Student: The target is a DUF2024 family protein from Pseudomonadaceae: MEVKIFDTHVRTRDGRYLHFDVLVTEELGARAGEFARRWLAGRGIDEADISQGHCSYCHSEIATAEVAEAIRLHGHYILPLEGC

The starting nanobody is: EVQLVESGGGVVQPGGSLRLSCAASGFTDSDRVMYWYRQAAGIERELIASIYSDDYTDYVDSVKGRFTISRDNSENTMYLQMNSLRAEDTGLYYCARAKSPGVAFWGGPLDDLLYWGQGTLVTVSS

The predicted pose of the binder on its target:
């Protein structure tokens, strides 16, 4: 299973830095920013809390078994990298 | 060619209302995140409202409860309803649209990843 990786960087107004990836199939690639927003909102981080951030396409790769299972179940996978 | 055109700016008294429009043309899809930014004199452009492809909306605190972002995908038009306007709302208002599917922004502008309109001026004064 091939997945698109959207690289997400967020700095909060209270000084936190978050770096995570959104992994999706081609079919759901247009919703990657929405998935990033939902993940941030689930952690209590809304637009008002963010000083600067972005989510953008980085590259594609072959999914691991864990990632492929999460995508079958939930449509995407969040890979925390820093500050998460 | 891709264009965003804002309209609806003008002069209004404090407590008044305005409705801004952003007409998009040259786009082949409607699944992009769209934004309103504003820029007051001497200040950097700031994000004030976002609308996602699932119609989820989000706002900065200074406009929450007074401004409403919406869109009509059948007309490729985004709106900003501005109520209870204050002097500090004076500025140049820009619409912006993500260049690629899945792209999203929070906070300050990243010009490389957004299409921008020319801006419409809103003046709130007595």
């Amino acid at each position: 299973m091939e997945v698109k990786i959207f690289d997400t960087h967020v700095r909060t107004r209270d000084g936190r830095y978050l770096h995570f990836d959104v992994l999706v199939t081609e079919e759901l690639g247009a919703r990657a920013g929405e998935f990033a927003r939902r993940w941030l909102a689930g952690r209590g981080i809304d637009e008002a809390d963010i000083s600067q951030g972005h989510c953008s396409y980085c590259h594609s790769e072959i999914a691991t078994a864990e990632v492929a299972e999460a995508i079958r179940l939930h449509g995407h996978y969040i890979l925390p990298l820093e500050g998460c | 060619e891709v264009q965003l055109v804002e309209s609806g700016g003008g002069v209004v008294q404090p407590g008044g209302s305005l409705r801004l429009s952003c007409a998009a043309s040259g786009f082949t899809d409607s699944d992009r995140v769209m934004y309103w930014y504003r820029q007051a004199a001497g200040i950097e452009r700031e994000l004030i409202a976002s609308i996602y492809s699932d119609d989820y909306t989000d706002y900065v605190d200074s406009v929450k409860g007074r401004f409403t972002i919406s869109r009509d995908n059948s007309e490729n038009t985004m709106y900003l309803q501005m109520n209870s306007l204050r002097a500090e709302d004076t500025g140049l208002y820009y619409c912006a649209r993500a260049k690629s599917p899945g792209v999203a922004f929070w906070g300050g502008p990243l010009d490389d990843l957004l299409y921008w309109g020319q801006g419409t001026l809103v003046t709130v004064s007595s």

Tutor: All the structures and binding outcomes here are computed predictions, not laboratory measurements.

Student: What is the expected effect of G102Y in the nanobody?

Tutor: It is expected to diminish binding greatly. Gly102, in CDR3, makes backbone hydrogen bonds with the target's Ala30 and Gly33, and the tyrosine mutant has no reliably predicted binding mode. Such a close approach to the target's helix probably leaves little room for a ring.

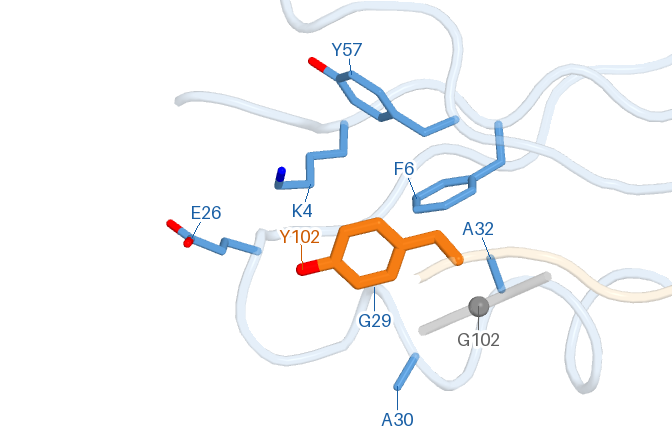
G102Y, with the old residue gray, the new one orange and target residues blue, including Phe6, Gly29 and Ala30. The close-ups each come from a single predicted structure, whose polar contacts are dashed; the discussion ignores those that don't recur across predictions.

Student: Would S53D be an affinity-maturing change?

Tutor: No, it sharply erodes predicted affinity. Ser53, in CDR2, hydrogen-bonds to target Glu34, whereas the mutant cannot be placed with confidence. Aspartate beside that glutamate may bring charge repulsion.

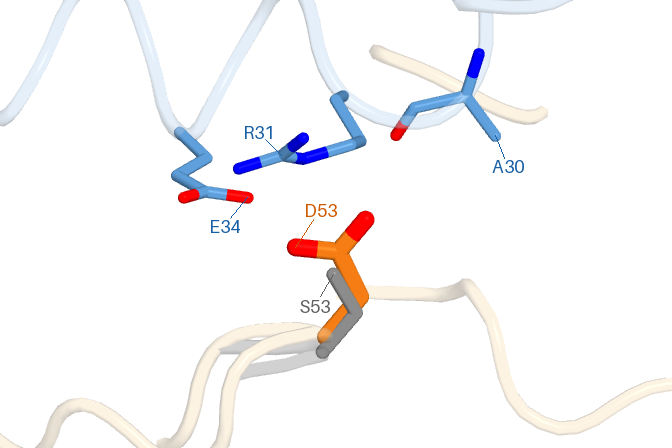
S53D with target Ala30, Arg31 and Glu34.

Student: Does G102Y/G107F favour or disfavour binding?

Tutor: It strongly disfavours binding in the prediction. These CDR3 glycines make backbone hydrogen bonds, Gly102 to target Ala30 and Gly33, and Gly107 to target Glu47. With both replaced, no convincing complex emerges. G102Y is already damaging alone, so this says little about G107F.

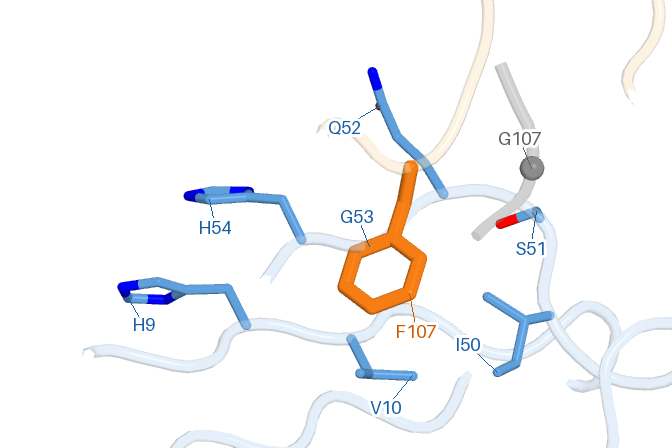
G107F laid onto the earlier design's pose, with target residues including Ile50, Ser51 and Gln52.

Student: What should I expect from Y52K?

Tutor: Much weaker predicted binding. Tyr52, in CDR2, rests against Gly33, Glu34 and Arg37 of the target's helix, while the lysine mutant's placement is uncertain. Lysine lacks the broad ring and would bring positive charge near that arginine, either of which could hurt.

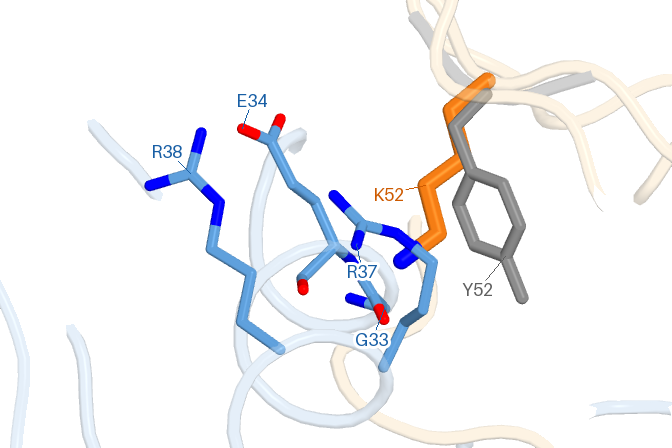
Y52K laid onto the earlier design's pose, with target Gly33, Glu34, Arg37 and Arg38.

Student: Does V103A mature affinity?

Tutor: Yes, predicted affinity rises, and this becomes the running best. Val103, in CDR3, lies against target Ser56; alanine only grazes target Phe6 and Cys55. Elsewhere, binder Tyr56 gains contact with target Glu34 and Arg38, and binder Asp54 switches its salt bridge from target Arg37 to Arg31. The smaller side chain may let the nanobody settle differently.

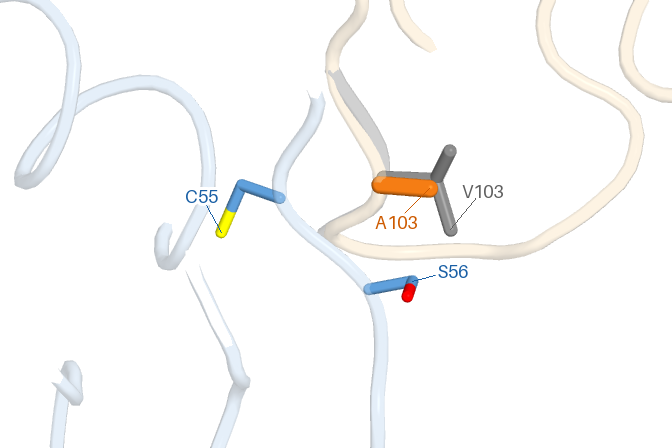
V103A with target Cys55 and Ser56.

Student: With Ala103 carried forward, does S53D favour binding?

Tutor: It is predicted to disfavour it. Here Ser53 hydrogen-bonds to the backbone of target Ala30, while aspartate merely brushes Ala30 and Arg31. Losing the hydroxyl donor may matter, as may the loss of binder Tyr56's new contacts.

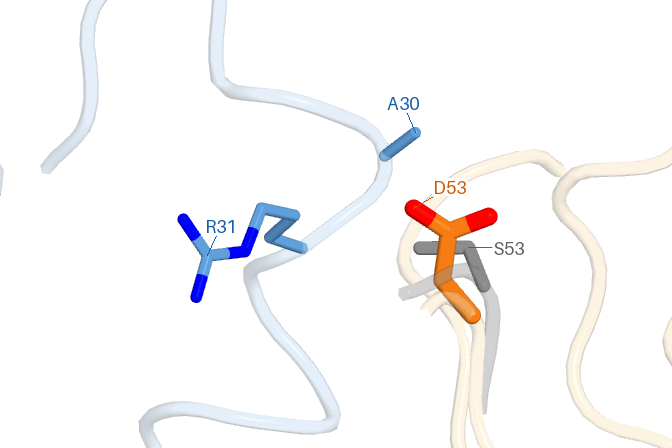
S53D with target Ala30 and Arg31.

Student: What is the expected effect of G107F by itself?

Tutor: It is expected to weaken binding severely. Gly107 lightly contacts target Ile50, Ser51 and Gln52, and phenylalanine leaves no dependable model of the complex. The loop probably needs glycine's small size or backbone freedom here.

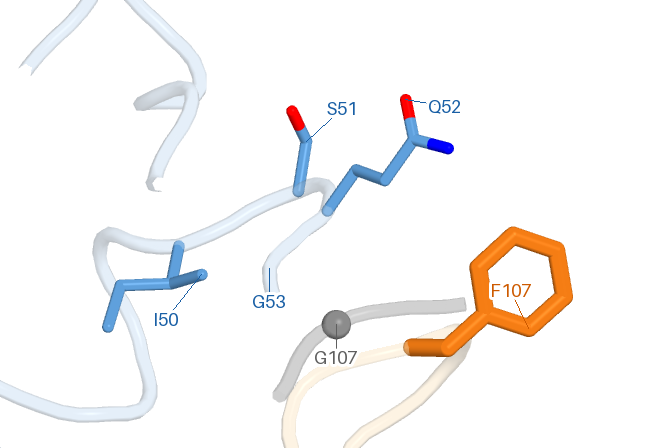
G107F with target Ile50, Ser51, Gln52 and Gly53.

Student: Would A104M count as affinity maturation?

Tutor: No, predicted affinity falls. Ala104, in CDR3, sits against target Gly33 and pairs its backbone with target Cys55. Methionine keeps both and reaches target Glu34, but binder Tyr52 loses contact with Gly33, and binder Asp54 loses its bridge to target Arg31. The extra bulk may displace its neighbours.

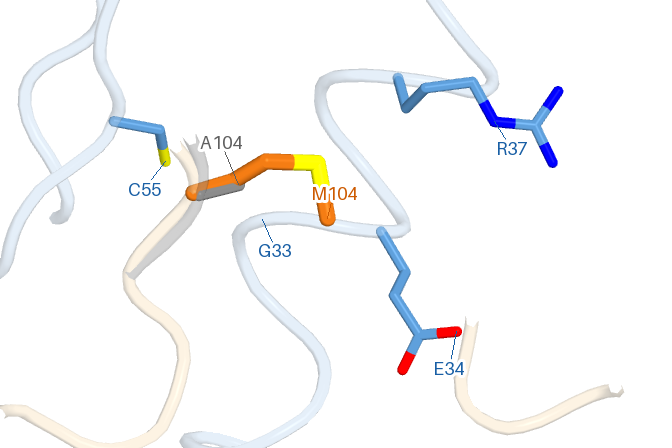
A104M with target Gly33, Glu34, Arg37 and Cys55.

Student: Is S50R favourable or unfavourable for binding?

Tutor: Highly unfavourable, as modelled. Ser50, in CDR2, hydrogen-bonds to target Glu47, and arginine makes a salt bridge instead. However, the nanobody's framework Leu47 loses its contact with that glutamate, and binder Tyr56 leaves target Glu34. Fitting the long side chain seems to cost more than the charge pair returns.

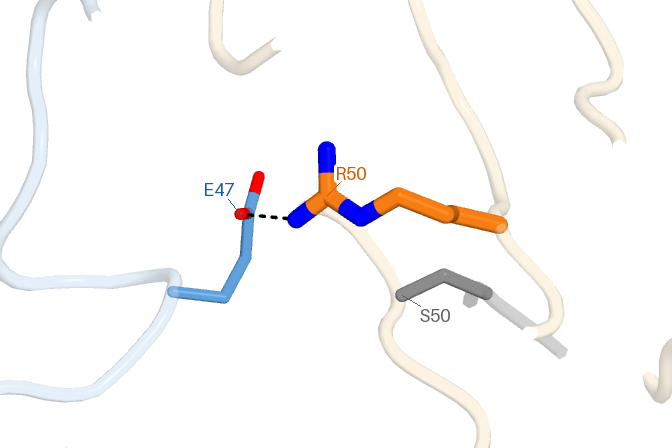
S50R with target Glu47.

Student: How is A104Y expected to affect binding?

Tutor: It is expected to diminish it greatly. Tyrosine retains alanine's contacts and adds a hydrogen bond to target Glu47, but binder Tyr56 comes away from target Glu34 and Arg38. Together with methionine, this suggests that position 104 suits a small residue.

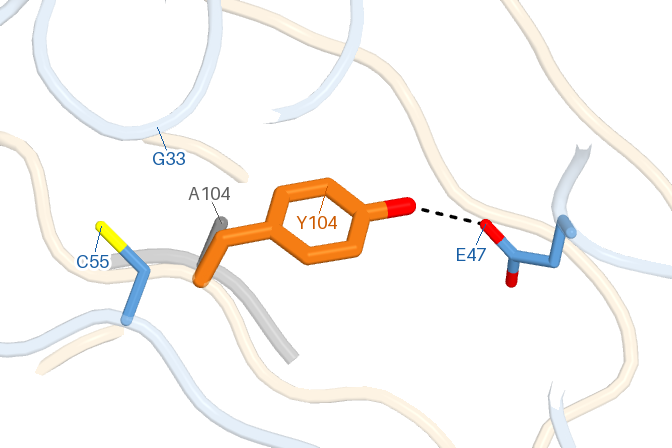
A104Y with target Gly33, Glu47 and Cys55.

Student: Would S53D/G108K mature affinity?

Tutor: Yes, the pair improves predicted affinity and joins the running best. In CDR3, Lys108 keeps glycine's backbone pairing with target Ser51 and adds packing and a backbone hydrogen bond to target Gln52. Asp53 gives up serine's bond to target Ala30 and sits near the like-charged Glu34. Since S53D alone hurts this same background, G108K probably supplies the gain, though it is only seen alongside Asp53.

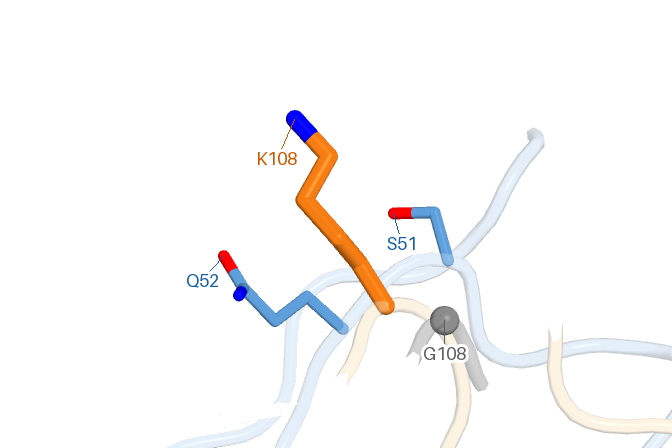
G108K with target Ser51 and Gln52.

Student: Does F105T favour or disfavour binding on that background?

Tutor: It favours binding in the prediction and is carried forward. Phe105, in CDR3, leans on target His54, whereas threonine only skims Gly53 and His54. Binder Tyr52 and Tyr56 regain contact with target Gly33 and Glu34 respectively, though binder Ser50 loses its bond to target Glu47. A smaller residue may help CDR2 seat against the helix.

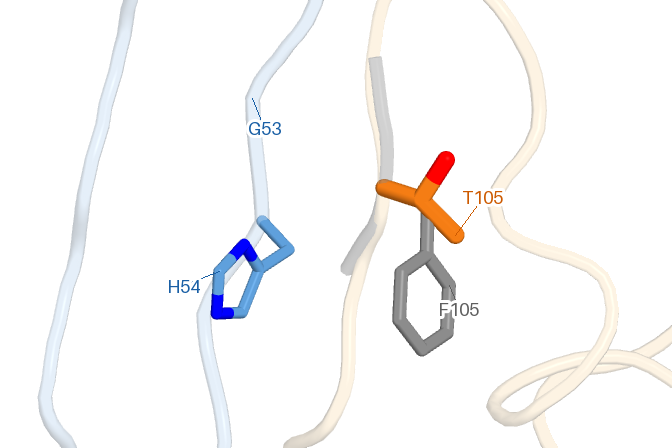
F105T with target Gly53 and His54.

Student: What is the expected effect of P109I?

Tutor: A large drop in predicted binding. Pro109, in CDR3, hardly reaches target Gln52, and isoleucine has no consistent target contact. Framework Val60 also loses contact with target Glu47. These changes scarcely explain the drop; perhaps proline holds the loop in shape.

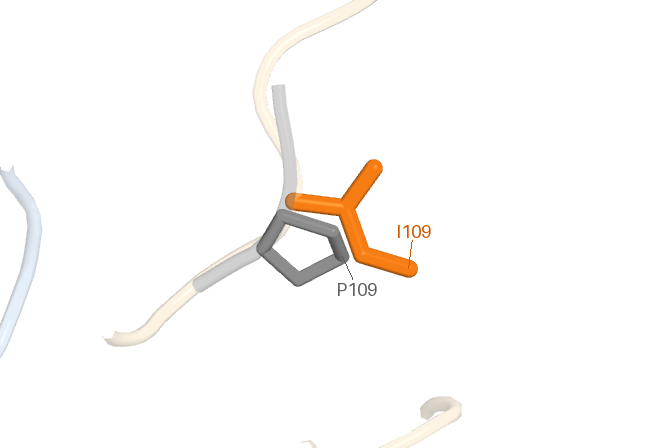
P109I, with no target residue near enough to be drawn.

Student: Is K108N an affinity-maturing change?

Tutor: No, predicted affinity stays about flat, so Lys108 remains. Asparagine loses the packing against target Gln52 but keeps the backbone hydrogen bonds to Ser51 and Gln52. Those bonds seem more important than lysine's charge or length.

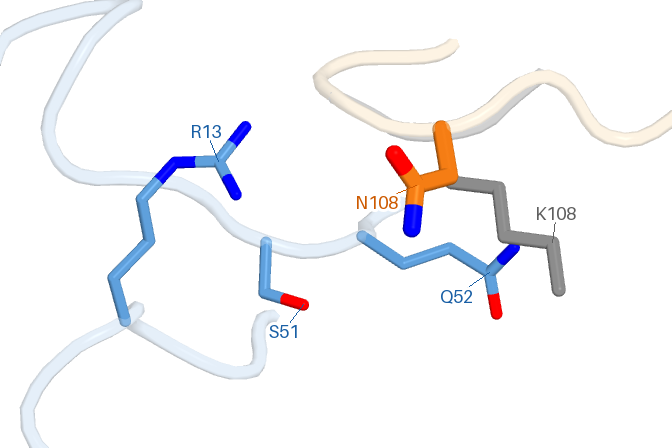
K108N with target Arg13, Ser51 and Gln52.

Student: Does Y56R/L113V favour binding?

Tutor: It is predicted to disfavour it strongly. Tyr56, in CDR2, covers target Glu34, Arg37 and Arg38; arginine forms a salt bridge with Glu34 but approaches the positive Arg38. In CDR3, Leu113 rests on target His54, which the shorter valine scarcely reaches. Either mutation could be responsible.

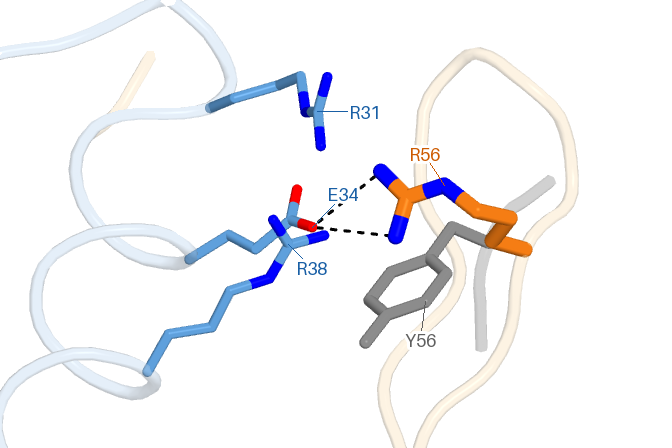
Y56R, with the old binder laid onto the new pose, beside target Arg31, Glu34 and Arg38.

Student: What should D54Y/D58Y do to binding?

Tutor: It is expected to diminish it. In CDR2, Asp54 and Asp58 form salt bridges with target Arg31 and Arg37 respectively. The tyrosines offer only packing, against target Arg31 and Glu47, and framework Leu47 and Val60 lose contact with that glutamate. Lost charge pairing or added bulk may be the cause, but the pair does not separate them.

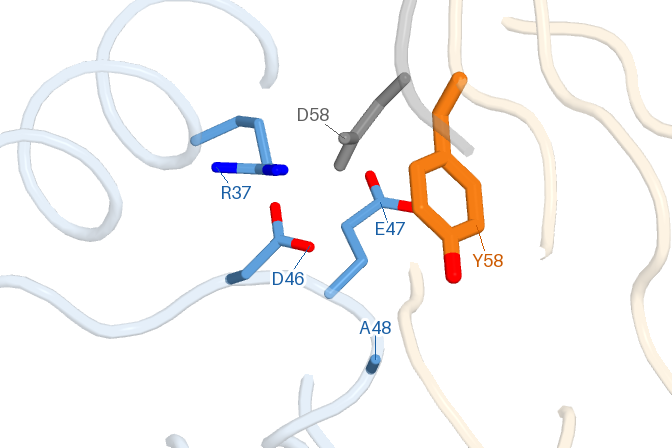
D58Y with target Arg37, Asp46, Glu47 and Ala48.

Student: Would G102Y mature affinity in the present running best?

Tutor: No, it erodes predicted affinity severely. Tyrosine lies against target Phe6 and Gly29, but glycine's backbone bonds to target Ala30 and Gly33 disappear, as does binder Pro101's contact with Ala30. The ring apparently holds the loop off the helix.

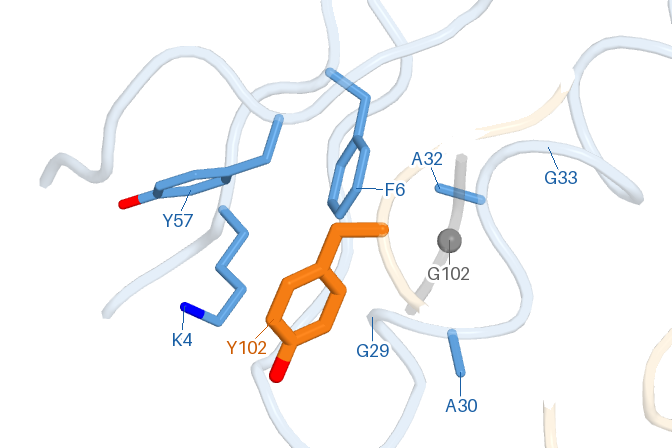
G102Y with target residues including Phe6, Gly29, Ala30 and Gly33.

Student: Does D54G favour or disfavour binding?

Tutor: It does neither appreciably in the prediction, so Asp54 stays. Aspartate bridges to target Arg31 but also sits near the negative Glu34, and glycine makes only glancing contact with either. Losing an attraction and a repulsion together may roughly cancel.

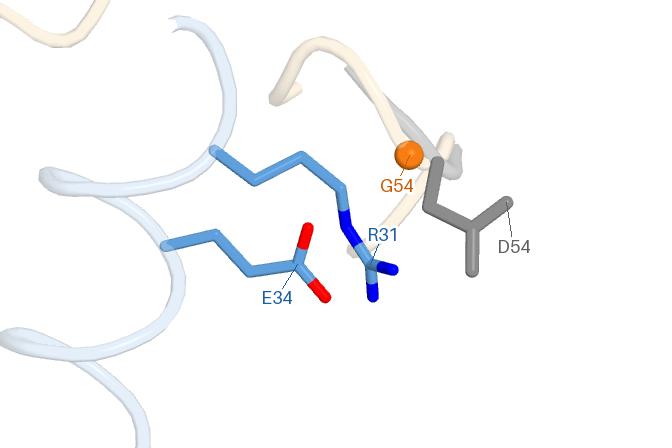
D54G with target Arg31 and Glu34.

Student: Which design is best overall?

Tutor: The one carrying S53D/V103A/F105T/G108K, which has a confidently modelled interface and far better predicted binding than the start: EVQLVESGGGVVQPGGSLRLSCAASGFTDSDRVMYWYRQAAGIERELIASIYDDDYTDYVDSVKGRFTISRDNSENTMYLQMNSLRAEDTGLYYCARAKSPGAATWGKPLDDLLYWGQGTLVTVSS

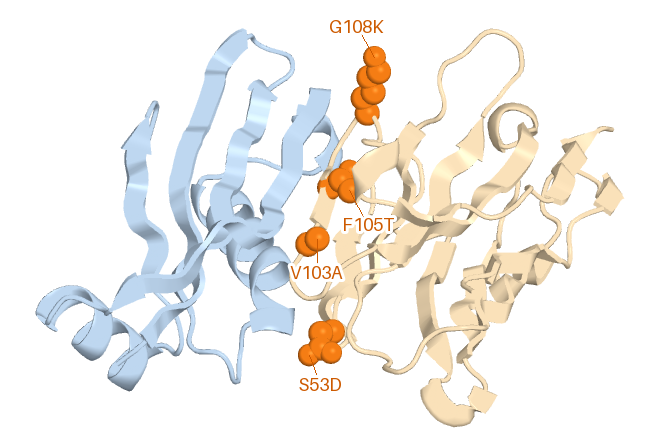
The final complex, with the target pale blue, the binder pale orange and the side chains that differ from the start as orange spheres.

Student: What does this target want from a binder?

Tutor: The predictions favour a CDR3 whose backbone comes close enough to hydrogen-bond with the target: Gly102 with target Ala30 and Gly33, Ala104 with target Cys55, and position 108 with target Ser51 and Gln52. Lysine and asparagine serve about equally at 108. Binder Trp106 nestles among target residues including Val10, Leu40 and Ile50, and looks like an anchor, although no mutant tests it.

They also favour keeping the nanobody's Gly107 and Pro109, with small side chains at 103, 104 and 105. In CDR2, the preferred arrangement lays Tyr52 and Tyr56 against the target's helix and pairs Asp58 with target Arg37, though the evidence for 56 and 58 comes from double mutants. Position 54 tolerates glycine, and Asp53 has no demonstrated benefit of its own.

The changes to avoid are bulk at binder positions 102, 104 and 107, lysine at 52 and arginine at 50. An added salt bridge or hydrogen bond can still leave predicted binding worse when the surrounding contacts give way.